# Minibinder design review: a Rhizobium XRE-family regulator

The target is a Rhizobium transcriptional regulator with an XRE-family helix-turn-helix domain. The sequence used here may cover only one domain of the protein.

Target sequence: MSISLSNLDKSNAQPIPPVNAAAVLRTARETIGYSVDDLAVTCGLLVAEIEEVESGEDTDSAKIKRIAAALQLPLTSLGLE

The starting design is a 72-residue minibinder: SIFEKFERIRKILEKVENEEELRRASEDFGKVVREVDKINDPEAEELAEEHYRLFHRTLEKLRAAKARAANN

Computed backbone of the complex, before any changes:
Amino acid sequence: MSISLSNLDKSNAQPIPPVNAAAVLRTARETIGYSVDDLAVTCGLLVAEIEEVESGEDTDSAKIKRIAAALQLPLTSLGLE
Amino acid sequence: SIFEKFERIRKILEKVENEEELRRASEDFGKVVREVDKINDPEAEELAEEHYRLFHRTLEKLRAAKARAANN
Repeated sequence: MSISLSNLDKSNAQPIPPVNAAAVLRTARETIGYSVDDLAVTCGLLVAEIEEVESGEDTDSAKIKRIAAALQLPLTSLGLE
Repeated sequence: SIFEKFERIRKILEKVENEEELRRASEDFGKVVREVDKINDPEAEELAEEHYRLFHRTLEKLRAAKARAANN
């Protein structure tokens, strides 16, 4: 099974479940080099709140969007737009 | 005004010298960003993003100062 990476598209298809958003946010944070503590301070959330979002336990879309903004991650890459 | 709230946060950040003070400023910042989320104003959203970067630079500044003090 192979998936074409050149197939980026605004209406591909499925809304991303909150669990997938959690993994995307964690990966983005690690890619930028932020610790969880860095991110918490940066976006005005508690460390526990960041951890709950990244684990998929907290699916609050407002927190997901706030974390994405703090990481400078476009919401389109999360499938939220 | 939302502008006034961001200015207050910026002034606090200029004076923070430890993690407790930064954390307090971060709590106030979180309340202001929640307001930004509700009003859906692009200018306010730009201010929030500028302050995300300001908080990060402040954290790095505190780390550098702490590392320098520990090295002496």

The site spans two mostly helical stretches of the target. One carries Tyr34, the acidic Asp37 and Asp38, and a patch formed by Val41, Thr42, Cys43 and Gly44. The other places the basic Lys65 and Arg66 among Ala62, Ala69 and Ala70, with Gln72 in the loop beyond.

The binder meets this site with two helices. In the starting design, helix 2 sets Leu22 and Ser26 against target Val41, Phe29 against Thr42 and Cys43, and Val33 against Arg66. On helix 3, Tyr52 spans both target stretches, Phe55 rests on Thr42, His56 meets Tyr34, and Arg63 pairs with Asp38.

All structures and changes in binding described here are computed, not measured.

## The Gln72 edge and the center of the site

In trial 1, R53I appears neutral for predicted binding. Binder Arg53, on helix 3, only grazes target Gln72, and isoleucine does the same, so there seems to be little here to lose. A salt bridge appears elsewhere, between binder Arg23 and target Asp37, without evident benefit. The starting design remains the current lead.

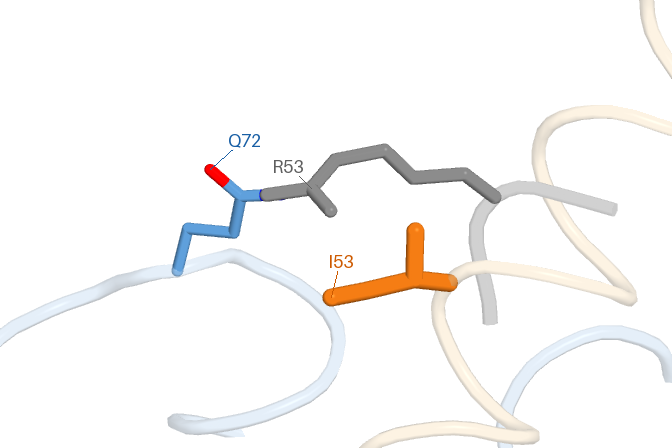
R53I beside target Gln72, with the old side chain in gray, the new one in orange and target residues in blue. Throughout, dashed lines are the polar contacts of just the one model drawn; the description keeps to bonds found in a majority of the models.

With V33L in trial 2, predicted binding improves. This helix 2 position lies against target Arg66 both before and after the replacement. Leucine reaches farther than valine and may fit better along the nonpolar stem of the arginine. Leu33 is carried forward.

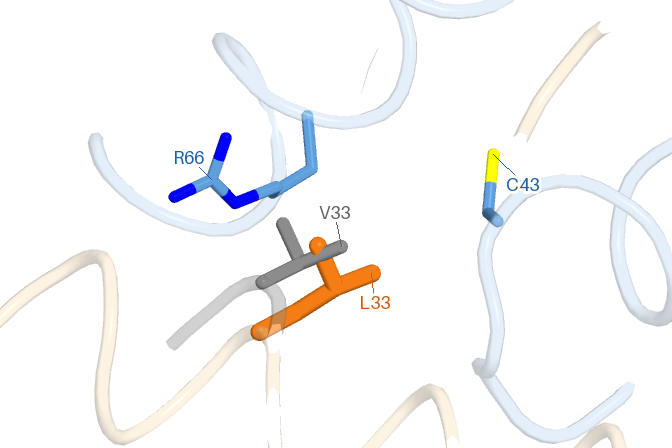
V33L with target Cys43 and Arg66.

After L33F in trial 3, the binder is expected to show a large loss in affinity relative to the current lead. Binder Leu33 rests on target Arg66, but the variant cannot be placed reliably on the target, so its contacts are unknown. A rigid aromatic ring may be too bulky for a space that accepts valine and leucine. Leu33 stays.

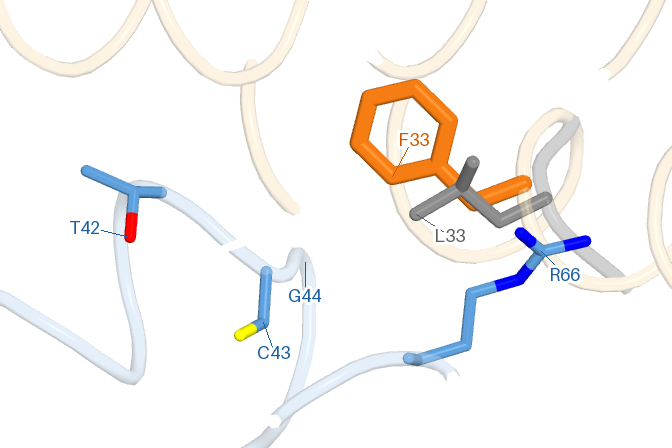
L33F, with the variant overlaid on the earlier design's pose, near target Thr42, Cys43, Gly44 and Arg66.

In trial 4, Y52F appears to leave modelled binding about the same. Binder Tyr52 contacts target Cys43, Ala69 and Ala70, and phenylalanine keeps these while also touching Thr42. The hydroxyl therefore seems to contribute little. The replacement is not adopted.

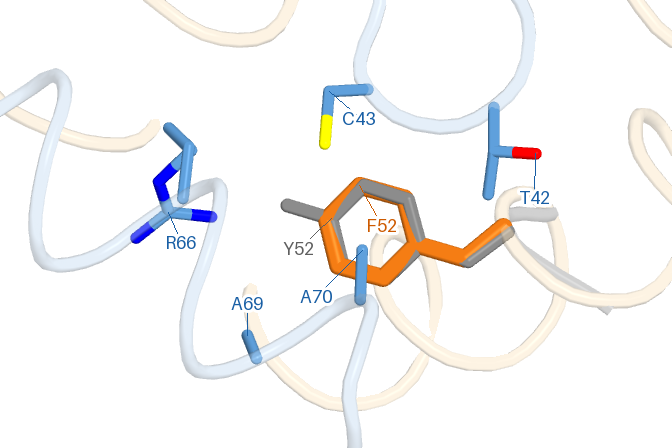
Y52F among target Thr42, Cys43, Arg66, Ala69 and Ala70.

With L33F+H56F in trial 5, predicted binding suffers. In the current lead, binder His56 lies against target Tyr34 and hydrogen-bonds to it, a bond phenylalanine cannot make. The variant has no dependable pose, and because L33F is already unfavorable alone, the effect of H56F remains open. Both are dropped.

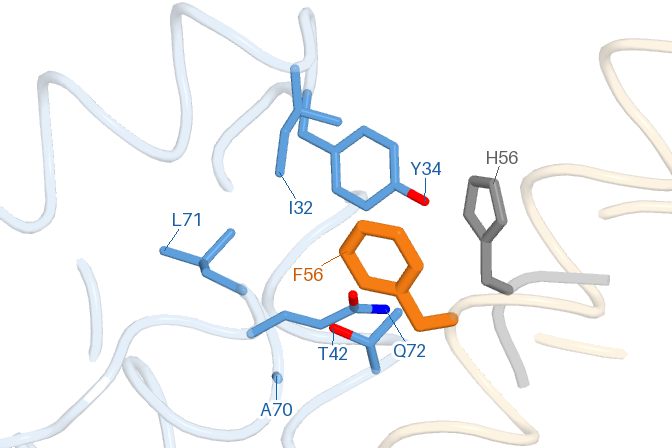
H56F with nearby target residues, including Tyr34, Thr42, Ala70 and Gln72.

## The Thr42 patch and neighboring Arg66

After F29Q+A48D in trial 6, the binder is predicted to lose affinity. Binder Phe29 covers target Thr42 and Cys43 in the current lead, while Ala48 on helix 3 just brushes target Arg66. The variant's placement is too uncertain to show whether the new aspartate reaches that arginine. Lost nonpolar contact or aspartate's poor helix propensity could contribute, but the two replacements cannot be separated. Neither is kept.

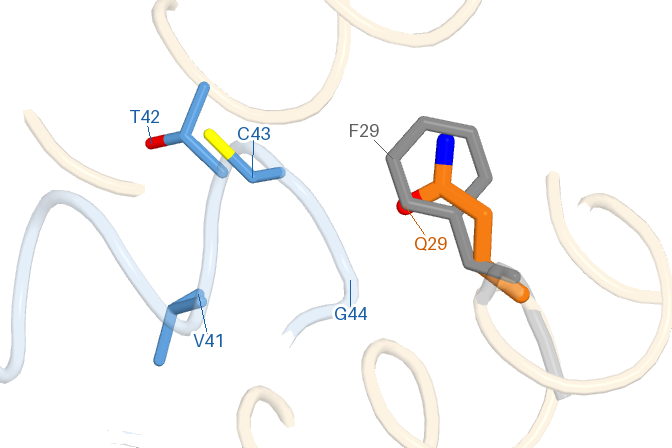
F29Q facing target Val41, Thr42, Cys43 and Gly44.

In trial 7, F29H+Y52Q+F55V appears to boost computed binding. Binder His29 exchanges the phenylalanine's packing for a hydrogen bond to the backbone of target Thr42. Gln52 gives up the tyrosine's contacts, lies against target Thr42 and Arg66, and hydrogen-bonds to both the backbone and side chain of Arg66. Val55 touches target Val41, where Phe55 touched Thr42.

Elsewhere, binder Leu33 gains contact with target Cys43, and binder Glu49 with target Ala69. Trimming three large rings may let the helices settle more closely, although no single replacement can take the credit. All three enter the current lead.

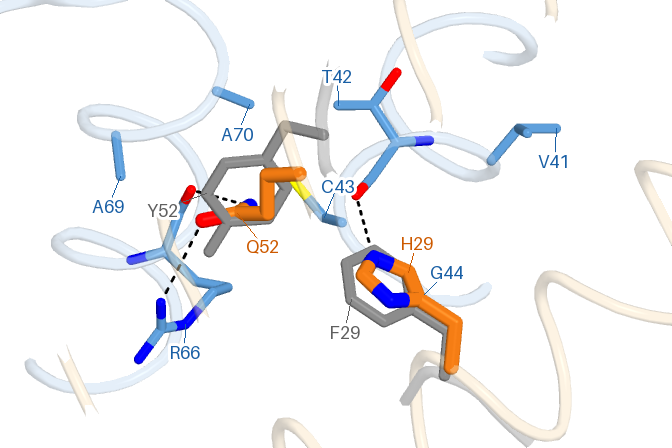
Y52Q and F29H with target Val41 through Gly44, Arg66, Ala69 and Ala70.

With D37L+E49D in trial 8, modelled binding weakens. The binder's Asp37, on helix 2, touches target Ala62 and forms a salt bridge with Arg66. Leucine touches both but cannot pair with the charge. On helix 3, Asp49 trades the glutamate's contact with target Ala69 for its own bridge to Arg66.

Meanwhile, binder Glu45 loses its bridge to that arginine, and binder Ser26 loses its hydrogen bond to the target Val41 backbone. The new ion pair apparently does not make up for these losses, and the current lead stands.

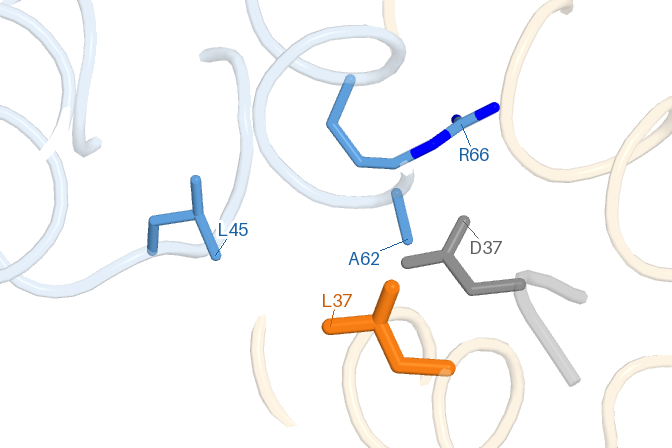
D37L near target Leu45, Ala62 and Arg66.

After H29F+E60Q in trial 9, the binder shows a large predicted gain in affinity. The restored Phe29 gives up histidine's hydrogen bond and only skims target Val41, Thr42 and Gly44. Binder Gln52 now bonds to the Thr42 backbone instead, while Ser26 loses its bond to the Val41 backbone. Position 60, on helix 3, has no persistent target contact as either residue.

These contacts do not explain so large a gain. Phenylalanine might support the binder's own fold, or removing a negative charge might suit the acidic side of the site. Both replacements are carried forward.

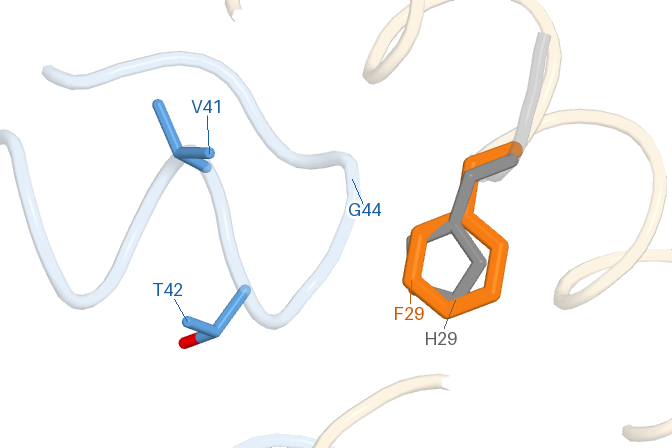
H29F beside target Val41, Thr42 and Gly44.

## The charged flanks

In trial 10, D37Q appears to compromise predicted binding severely. Binder Gln37 still touches target Ala62, but the aspartate's salt bridge to Arg66 is gone, as is the hydrogen bond from binder Gln52 to the Arg66 side chain. Taken with trial 8, this single replacement suggests that the negative charge matters here, perhaps by holding the arginine in place for other partners. The binder keeps Asp37.

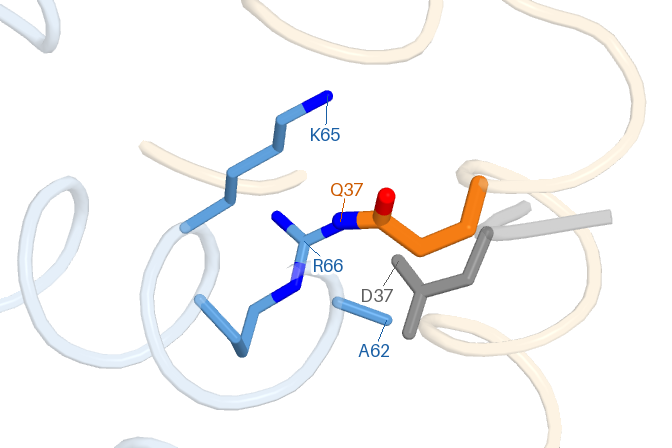
D37Q with target Ala62, Lys65 and Arg66.

With L33K+V55T in trial 11, computed binding suffers badly. Binder Leu33 contacts target Cys43 and Arg66, whereas lysine keeps only the Arg66 contact and brings a like charge beside it. Thr55 touches target Val41 and Thr42 just as valine does.

Binder Gln52 gains packing against Thr42 but loses its bonds to the target backbone, and binder Asp37 comes away from target Ala62. Repulsion at position 33 is the likelier cause, though a cost from the more polar threonine cannot be excluded. Neither is adopted.

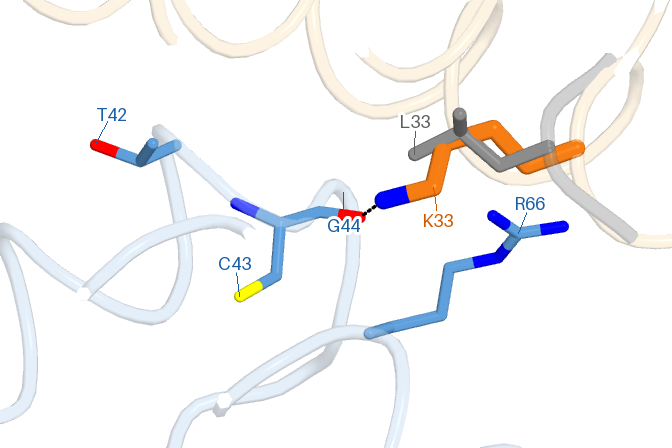
L33K near target Thr42, Cys43, Gly44 and Arg66.

After E45D in trial 12, affinity is expected to fall below that of the current lead. Binder Glu45, on helix 3, forms a salt bridge with target Arg66, and aspartate pairs with both Lys65 and Arg66. The contacts alone do not account for the loss. The shorter side chain may impose poorer geometry or weaken the helix. Glu45 stays.

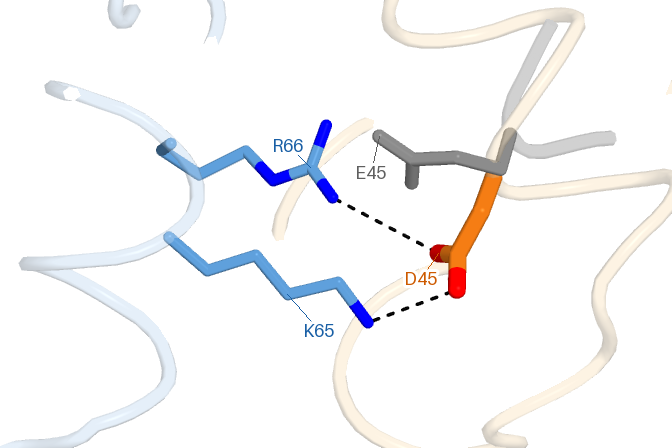
E45D beside target Lys65 and Arg66.

In trial 13, S26R+D37E appears to reduce modelled binding. Binder Ser26 touches only target Val41, while arginine reaches Ala40, Val41 and Gly44 and pairs with the target's Asp37. At the binder's position 37, glutamate preserves both the Ala62 contact and the Arg66 bridge.

The one visible liability is that binder Glu19 now sits close to target Asp38, a like charge. That repulsion, or the cost of ordering two longer side chains, may outweigh the added contacts. The current lead is unchanged.

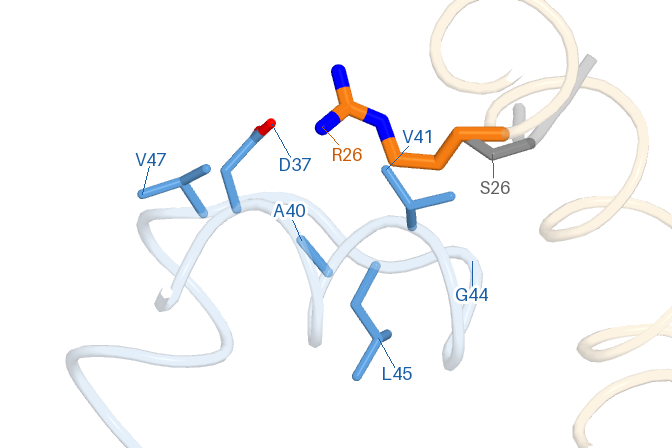
S26R with surrounding target residues, including Asp37, Ala40, Val41 and Gly44.

## The target helix from Ala62 to Ala70

With Q52A in trial 14, predicted binding improves. Binder Gln52 hydrogen-bonds to target Thr42 and Arg66, and alanine gives this up for simple contact with Ala70. The surrounding interface adjusts: binder Arg23 pairs with target Asp38, Glu45 meets target Ala62, and Leu33 moves from target Cys43 to Gly44. Binder Leu22 and Ser26 ease away from target Val41.

A small, helix-favoring residue may fit well against this alanine-rich surface, and the glutamine's bonds may not have repaid the cost of shedding water. Ala52 joins the current lead.

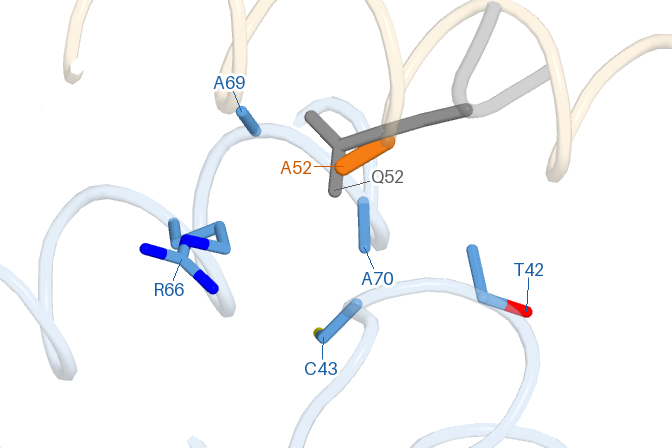
Q52A among target Thr42, Cys43, Arg66, Ala69 and Ala70.

After L22W+E45Y in trial 15, the binder shows a large computed loss in affinity. Binder Trp22 rests on target Val41, which leucine hardly reaches. Tyr45, however, finds no lasting partner, forfeiting the glutamate's contact with target Ala62 and its bridge to Arg66.

The binder also shifts on the target, moving its Arg53 from Ala69 to Gln72, drawing its Ala48 off Arg66 and bringing its Arg34 near that positive charge. Losing the acid is a plausible cause, but the bulky tryptophan could also drive the movement. Both are discarded.

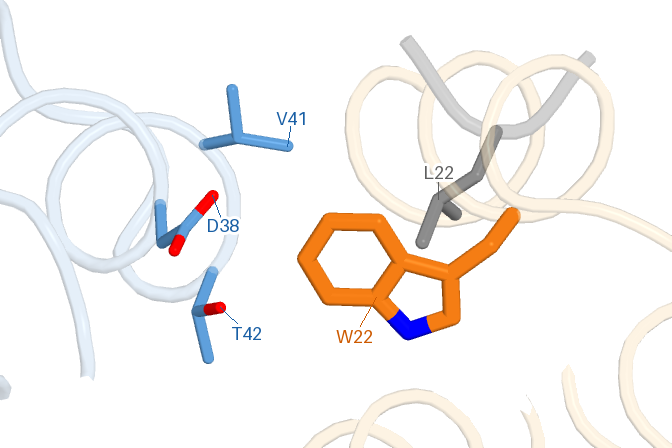
L22W near target Asp38, Val41 and Thr42.

In trial 16, A48R appears to weaken predicted binding sharply. Binder position 48 contacts target Arg66 as either residue, but with arginine there, binder Glu45 loses both its Ala62 contact and its Arg66 bridge. Binder His56 also stops packing against target Ala70. A long, positive side chain probably crowds this spot and disturbs the charge pairing. Ala48 stays.

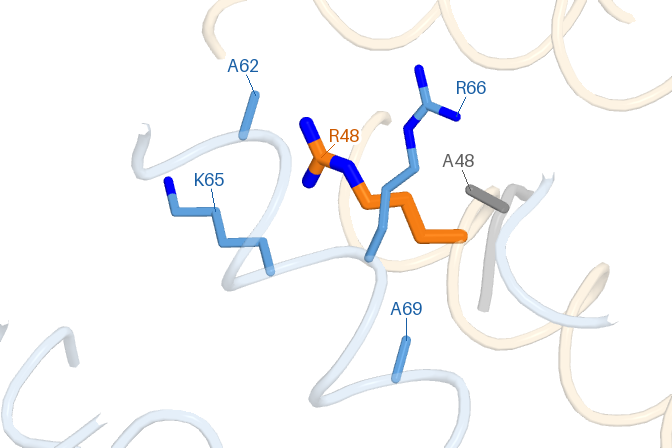
A48R, with the old binder overlaid on the new pose, near target Ala62, Lys65, Arg66 and Ala69.

## The whole interface

The best design overall is the lead from trial 14. It differs from the start by V33L+Y52A+F55V+E60Q, with position 29 back at phenylalanine. Its predicted binding is far better than that of the starting design, and its interface is modelled with confidence.

Final sequence: SIFEKFERIRKILEKVENEEELRRASEDFGKVLREVDKINDPEAEELAEEHARLVHRTLQKLRAAKARAANN

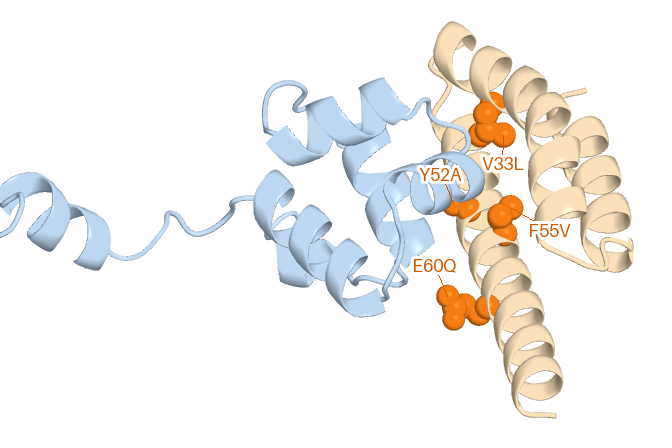
The final complex, with the target in pale blue, the binder in pale orange and side chains that differ from the start as orange spheres.

The predictions favor a binder that surrounds target Arg66 with acids and compact nonpolar residues. Binder Asp37 and Glu45 supply the salt bridges, with the clearest evidence for charge at 37 and a preference for glutamate over aspartate at 45. Leucine is the best residue tried at position 33. Alanine is favored at 48, against target Arg66, and at 52, against target Ala70.

Around this center, binder Glu49 and Arg53 lie on target Ala69, and Val55 on target Thr42. Binder His56 and Gln60 hydrogen-bond to target Tyr34 while Leu59 packs against it, and His56 also bonds to target Gln72 and the Ala70 backbone. Binder Arg23 and Arg63 pair with target Asp38. These roles rest mainly on the modelled structure, and Phe29, Val55 and Gln60 are tested only in combinations.

The predictions argue against neutralizing binder position 37, placing a positive residue at 33 or 48, or enlarging 33 to phenylalanine. Added salt bridges and hydrogen bonds do not reliably improve computed binding. They favor small side chains facing the target's alanines, with acids kept within reach of Arg66.